# Substitutions in a minibinder against a bacterial amidase

The target is a bacterial nicotinamidase-related amidase, or possibly one domain of it. The site combines a largely hydrophobic helix face, an arginine-bearing strand and the loop leading into that strand.

Target sequence: MAPRTALLVIDVQRLLCIGDYACHDIENVIARINGLIEDARAATVPVIFIQHEEAGEHGLRHATDGWQLDSRLDAQAGDPRIRKTAADSFHRTDLDALLRMLGIRHLVICGLQSDFCVDTSVRRALSMGYDVTLVEDGHSTLDDGGLTAAQISAHHTRVLRNLTNFGPAMTALPAAQIRFYKQEG

Starting binder, 89 residues: SDDEAEEAALEIFAIIVLFFQAGPGGLAILEEHGIDEDLSAEETWEKLKDKYGIDDDDEDNEAVQAAKRLLDQNWDNIKEFMRQQKAKR

Co-folded model of the target and the binder:
Amino acid sequence: MAPRTALLVIDVQRLLCIGDYACHDIENVIARINGLIEDARAATVPVIFIQHEEAGEHGLRHATDGWQLDSRLDAQAGDPRIRKTAADSFHRTDLDALLRMLGIRHLVICGLQSDFCVDTSVRRALSMGYDVTLVEDGHSTLDDGGLTAAQISAHHTRVLRNLTNFGPAMTALPAAQIRFYKQEG
Amino acid sequence: SDDEAEEAALEIFAIIVLFFQAGPGGLAILEEHGIDEDLSAEETWEKLKDKYGIDDDDEDNEAVQAAKRLLDQNWDNIKEFMRQQKAKR
Repeated sequence: MAPRTALLVIDVQRLLCIGDYACHDIENVIARINGLIEDARAATVPVIFIQHEEAGEHGLRHATDGWQLDSRLDAQAGDPRIRKTAADSFHRTDLDALLRMLGIRHLVICGLQSDFCVDTSVRRALSMGYDVTLVEDGHSTLDDGGLTAAQISAHHTRVLRNLTNFGPAMTALPAAQIRFYKQEG
Repeated sequence: SDDEAEEAALEIFAIIVLFFQAGPGGLAILEEHGIDEDLSAEETWEKLKDKYGIDDDDEDNEAVQAAKRLLDQNWDNIKEFMRQQKAKR
């Protein structure tokens, strides 16, 4: 019997999706994430949105335009939202409590940025005992340090898929190969 | 006791979580608990505490605080969901 799954969508927020800080290939990344959201809902798999925020005068300050989920993202009013202030989606948040209440043992993870919140949250989920499927083509970032965003995302996928010694399962799959199974209580 | 407060917090958590999972049925669950889009997050929390017997001494319980934070973070979205579902009736 497949474990109970949630789709975790990390930080797909307007600051990182529009204008000078738009992550690489963001339109196609959002389209692939929306496909997963549709499939998750059809299987009654919960979709959980994480929003990162910073204090003070910052484009990701709570309730600013940049902080909002990108309008292209198929988020619904009934989907849970978790606010965070660190790269680790579990750090000082109620994500673990929410997942335990939903009986979740497996996370399908996508979102932004490949080398920050996605990377950190994958590692933390594994350390906390969750099985993880990283959506290989469902995360992105910016150019940095002489590397292209595509190189960074590919490298992080490669590193993360090899984190197989925490105990839980770790896989990375293209969005097109991810299957959600119907979940009943 | 701490065990009773934790059980009550888990019940509140479950109601909030069932809302996220139940779609149109979520509105019915919230209404059965006296929860309405005109309430503030604080008013909603007070109703849930009263229903499940959480008193002021229980407020420092970790599970109670987690339930409260989840409600606070999602209350605007829950209100919008309720308005949308009522508009469909």

All structures and binding changes here are computed predictions, not experimental observations.

Binder helix 1 starts against target Ala97, Leu98, Met101 and Leu102, and the target loop from Gly78 to Pro80. Helix 4 meets target Ala77, Arg81, Arg83 and Asp94. Each mutant is made from the best design so far, called the parent. Residues belong to the binder unless marked as the target's.

## p.Phe20Leu + p.Ala66Leu + p.Phe81His

Phe20 lies across target Gly78, Asp79 and Pro80, while Ala66 grazes target Asp94 and Phe81 grazes target Ala77. In the prediction, this set appears highly detrimental to binding, so the starting design stays.

The mutant has no reliable placement on the target. Losing the broad Phe20 ring is a plausible cause, though the three substitutions cannot be separated.

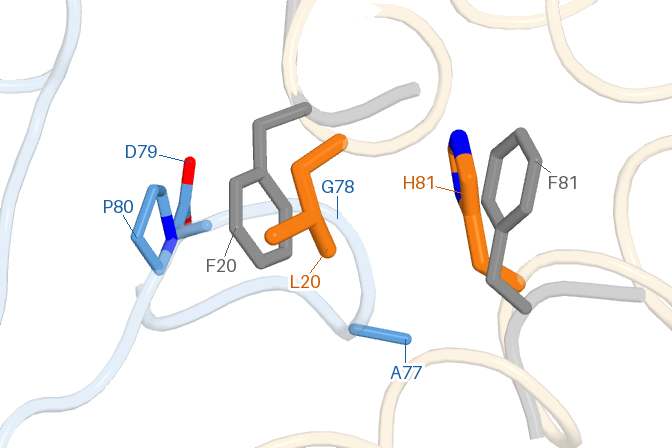
p.Phe20Leu + p.Phe81His, with old side chains in gray, new ones in orange, and target Ala77, Gly78, Asp79 and Pro80 in blue. Each close-up shows one of several predicted models, with close polar atoms joined by dashes; only those that persist from model to model count as bonds in the text.

## p.Ala41Phe + p.Gln73Asn

Ala41, in helix 3, has no lasting target contact. Gln73 rests on target Arg83 and hydrogen-bonds to its backbone. In this mutant, predicted binding is much stronger than in the parent, and both substitutions are carried forward.

Asn73 still touches and hydrogen-bonds to target Arg83. New packing appears between Ala14 and target Met101, Phe20 and target Leu98, and Asn74 and target Arg81. The shorter amide may let both helices settle closer, although Phe41 could contribute through the fold.

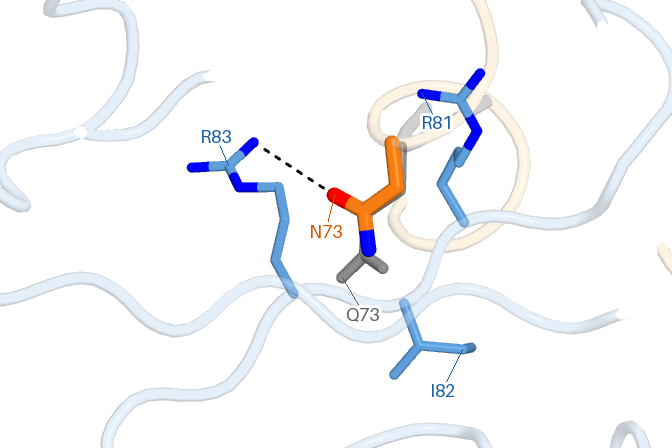
p.Gln73Asn beside target Arg81, Ile82 and Arg83.

## p.Arg69His + p.Asn77Leu

On helix 4, Arg69 forms a salt bridge with target Asp94, and Asn77 leans on target Ala77. With this pair, modelled affinity falls sharply, and the parent is kept.

No dependable complex emerges. Histidine is shorter than arginine and mostly neutral, so it probably cannot maintain the salt bridge.

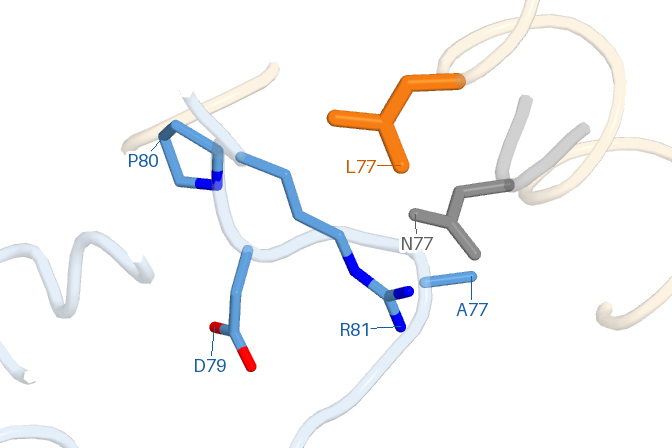
p.Asn77Leu with target Ala77, Asp79, Pro80 and Arg81.

## p.Arg69Thr + p.Asn77Ser

The same partners of target Asp94 and Ala77 now become small hydroxyl residues. The predicted effect on binding is strongly unfavorable, so neither is retained.

Both new residues still touch those partners, but Thr69 cannot form a salt bridge. That suggests simple contact with target Asp94 is insufficient, though Ser77 may share the blame.

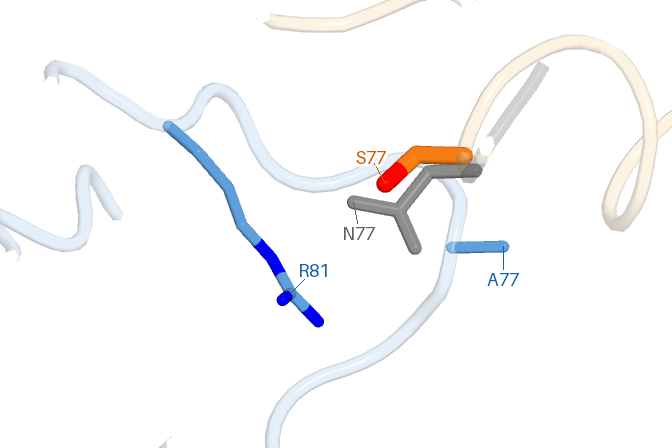
p.Asn77Ser with target Ala77 and Arg81.

## p.Glu11Arg + p.Ala14Lys + p.Glu80Gln

In helix 1, Glu11 makes no consistent contact and Ala14 sits against target Met101. Glu80, in helix 4, brushes target Ala77. As modelled, the combination appears to compromise binding and is dropped.

Lys14 still meets target Met101, while Arg11 and Gln80 have no stable partner. The contacts explain little, though a charge beside methionine may be unwelcome.

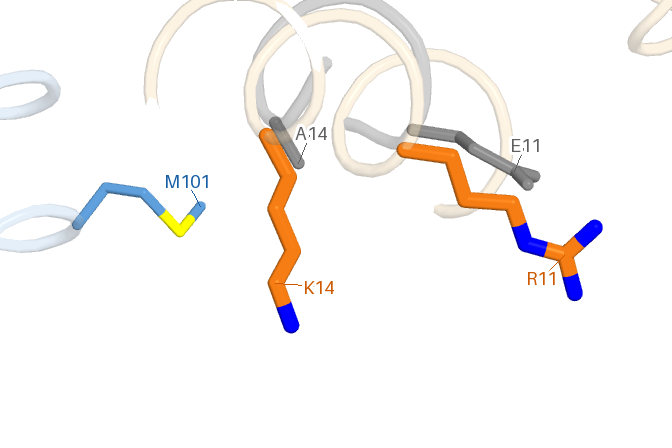
p.Glu11Arg + p.Ala14Lys with target Met101.

## p.Phe19Leu + p.Leu70Ser + p.Asn77Tyr

Phe19 covers target Gly78, Leu70 lightly touches target Ile82 and Asp94, and Asn77 meets target Ala77. This mutant is predicted to be a far worse binder than the parent, which stays.

Its position on the target is uncertain. Reduced hydrophobic surface at 19 and 70, or extra bulk at 77, could be responsible.

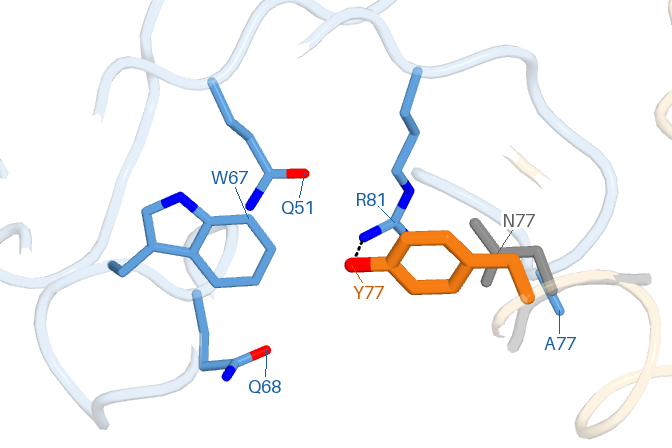
p.Asn77Tyr with target Gln51, Trp67, Gln68, Ala77 and Arg81.

## p.Phe20Tyr + p.Arg69Lys + p.Leu70Ile

Phe20 contacts target Asp79, Pro80 and Leu98, Arg69 pairs with target Asp94, and Leu70 skims target Ile82 and Asp94. These substitutions appear very detrimental to predicted binding and are discarded.

Although each is conservative, no trustworthy pose results. Lysine keeps the charge and tyrosine the ring, so reach, shape or the added hydroxyl may matter.

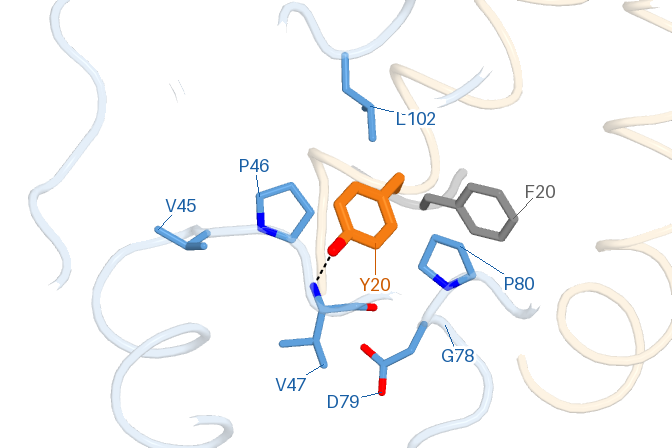
p.Phe20Tyr with target residues including Pro46, Gly78, Asp79, Pro80 and Leu102.

## p.Phe13Ile + p.Leu70Asn + p.Asn74Trp

Phe13 nestles among target Ala97, Leu98 and Met101, and Leu70 grazes target Ile82 and Asp94. Asn74 touches target Arg81 and hydrogen-bonds to its backbone. The mutant's computed binding is much weaker than the parent's, so it is set aside.

The new contacts cannot be read reliably. Isoleucine probably covers less of the target helix, and tryptophan is unlikely to reproduce a compact amide's hydrogen bond.

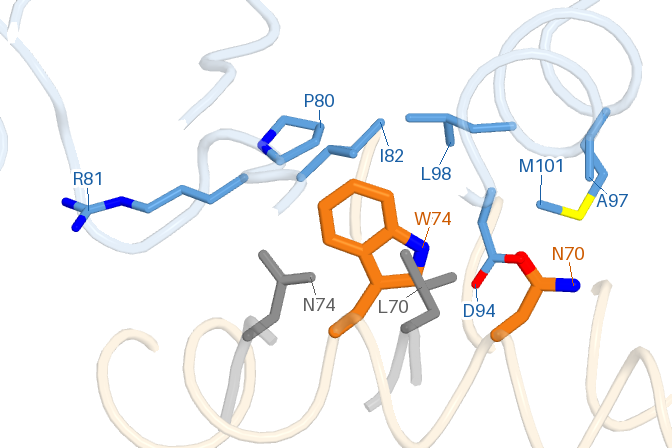
p.Leu70Asn + p.Asn74Trp with target residues including Arg81, Ile82, Asp94 and Leu98.

## p.Gln21Arg + p.Ala66Tyr

Gln21, in helix 1, rests against target Leu102, while Ala66, in helix 4, just reaches target Asp94. With these substitutions, expected affinity drops steeply, and the parent stands.

No convincing bound arrangement is found. Tyrosine may crowd position 66, or arginine may suit the leucine surface poorly.

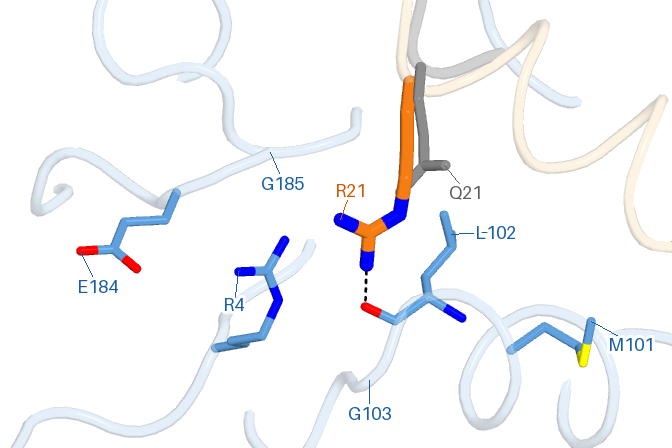
p.Gln21Arg with target residues including Arg4, Met101, Leu102 and Gly103.

## p.Ala66Glu + p.Leu70Glu

Both original residues make glancing contact with target Asp94, and Leu70 also with target Ile82. The prediction for this pair is heavily unfavorable, and it is not kept.

The binding geometry is unresolved, but repulsion between two new carboxylates and target Asp94 is a reasonable inference.

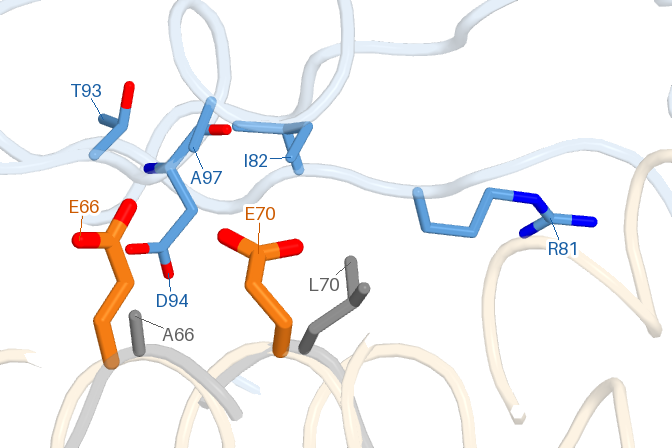
p.Ala66Glu + p.Leu70Glu laid onto the parent's pose, with target Arg81, Ile82, Thr93, Asp94 and Ala97.

## p.Phe13Arg + p.Ala14Asp + p.Ala66Arg

Phe13 spans target Ala97, Leu98 and Met101, Ala14 adjoins that methionine, and Ala66 brushes target Asp94. By the computation, this trio appears to compromise binding severely, leaving the parent in place.

Arg13 retains only target Met101, Asp14 hardly reaches it, and Arg66 remains marginal at target Asp94. Val17 loses target Leu102, although Phe81 gains packing against target Ala77. The charges likely disrupt the hydrophobic patch.

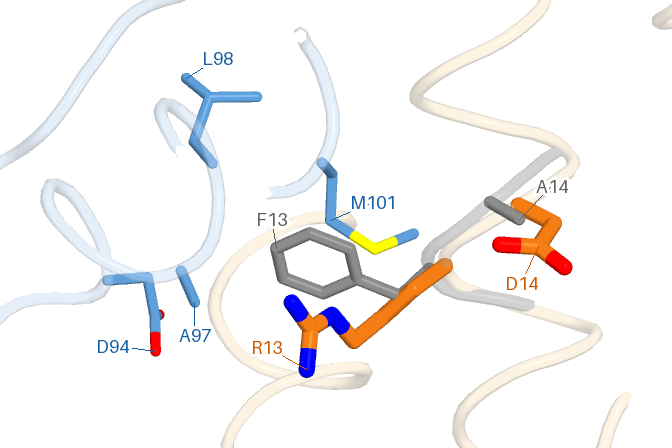
p.Phe13Arg + p.Ala14Asp with target Asp94, Ala97, Leu98 and Met101.

## p.Ala9Gly + p.Tyr52Phe + p.Asp55Glu

Ala9 in helix 1, Tyr52 in helix 3 and Asp55 in a loop all lack persistent target contacts. This mutant is predicted to be a better binder than the parent and replaces it.

The new residues also stay off the interface, so contacts do not explain the gain. An adjustment within the binder's fold is possible.

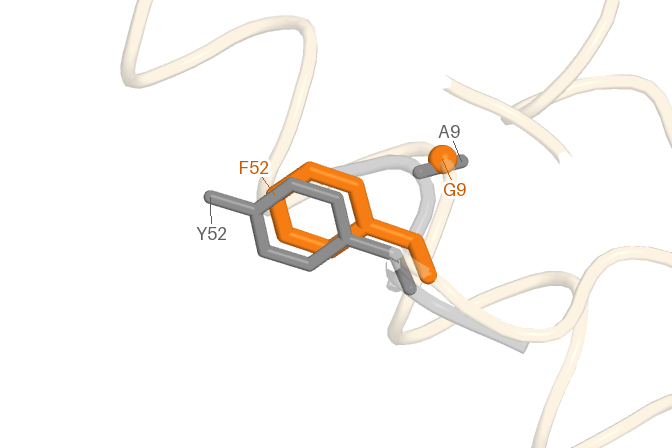
p.Ala9Gly + p.Tyr52Phe, with no target residue near enough to draw.

## p.Asn61Leu + p.Trp75Ile

Neither Asn61, in a loop, nor Trp75, in helix 4, steadily engages the target. The pair appears beneficial to modelled binding and is carried forward.

Leu61 and Ile75 do not engage it either. However, Asp72 gains a salt bridge with target Arg83, and Asn73 gains a hydrogen bond to that arginine's backbone. Internal repacking may seat helix 4 better along the strand.

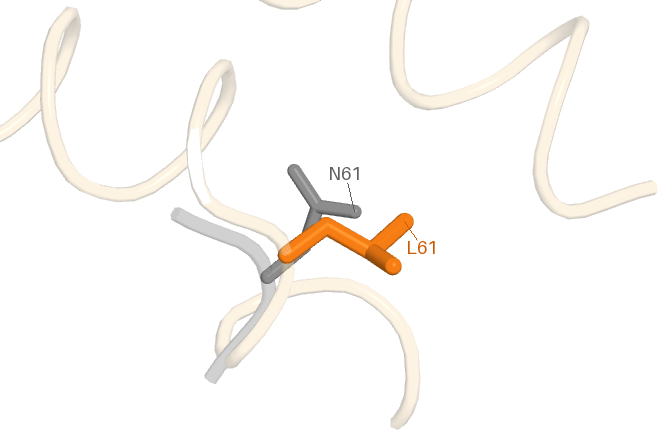
p.Asn61Leu, with no target residue close enough to show.

## p.Arg69Asn + p.Asn77Trp

In this parent, Arg69 packs and forms a salt bridge with target Asp94, while Asn77 touches target Ala77 and Arg81. Predicted binding is far weaker in the mutant, so the parent remains.

Trp77 keeps both partners, but Asn69 scarcely reaches target Asp94. Phe13 loses its own contact with that aspartate, Asn73 its backbone hydrogen bond, and Glu80 its packing against target Ala77. Arg69 may therefore help position the wider interface, though tryptophan's bulk could also shift it.

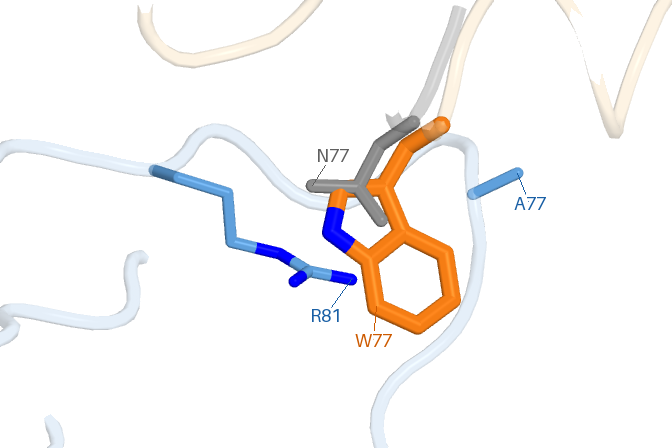
p.Asn77Trp with target Ala77 and Arg81.

## p.Arg69His + p.Asn74Glu

Arg69 supplies the salt bridge to target Asp94, and Asn74 packs against target Arg81 and bonds to its backbone. With this pair, computed affinity falls a long way, and neither substitution is adopted.

His69 touches target Asp94 with a hydrogen bond replacing the salt bridge, while Glu74 preserves asparagine's contacts. Leu70 gains packing with target Asp94, and Asn77 a hydrogen bond to the backbone of target Asp79. Meanwhile, Phe13 loses target Asp94, Phe20 loses target Asp79, and Asp72 loses its salt bridge to target Arg83. The lost charge pairing probably outweighs the gains.

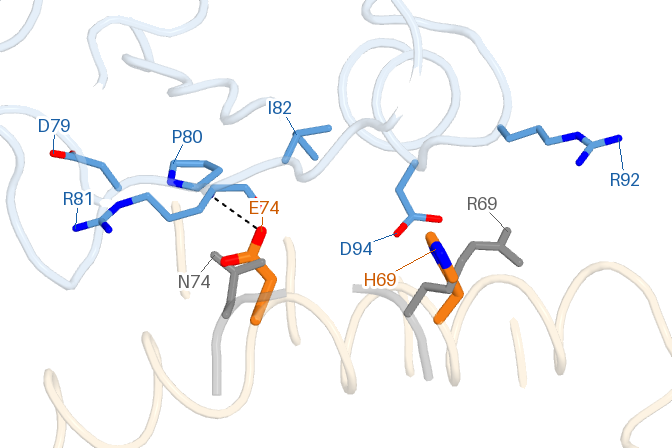
p.Arg69His + p.Asn74Glu with target Asp79, Pro80, Arg81, Ile82, Arg92 and Asp94.

## What this target wants from a binder

The best design carries p.Ala9Gly + p.Ala41Phe + p.Tyr52Phe + p.Asp55Glu + p.Asn61Leu + p.Gln73Asn + p.Trp75Ile. It has a confidently modelled interface and is predicted to bind far better than the start.

Final sequence: SDDEAEEAGLEIFAIIVLFFQAGPGGLAILEEHGIDEDLSFEETWEKLKDKFGIEDDDEDLEAVQAAKRLLDNNIDNIKEFMRQQKAKR

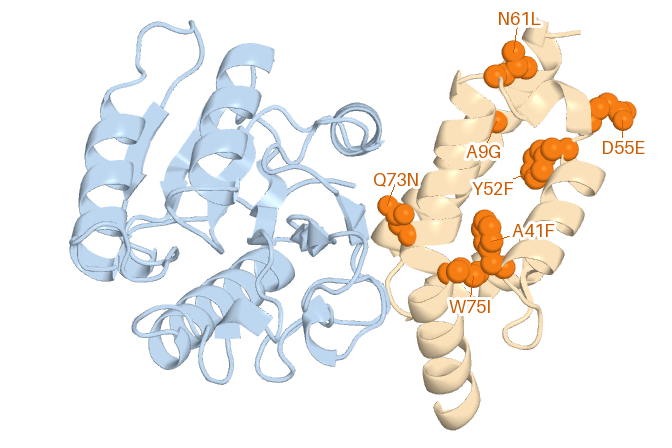
The final complex, with the target in pale blue, the binder in pale orange and side chains that differ from the start as orange spheres.

On helix 1, the predictions favor an uncharged, mostly hydrophobic face. Phe13, a small Ala14, Val17 and Gln21 cover the target helix, while aromatic Phe19 and Phe20 cover the target loop.

On helix 4, they favor matched charges and short amides. Arg69 pairs with target Asp94, and Asp72 with target Arg83. Asn73 and Asn74 hydrogen-bond to the target strand's backbone, and Asn77, Glu80 and Phe81 gather around target Ala77.

The predictions disfavor mutants that replace Arg69 or the interface phenylalanines, put charges against target Met101, enlarge Ala66 or add acids near target Asp94, which already has Glu62 nearby. Because every substitution comes in a group, these preferences are inferences. Overall, the predictions favor preserving the interface chemistry while varying the supporting positions, since Asn73 is the only retained substitution in steady contact with the target.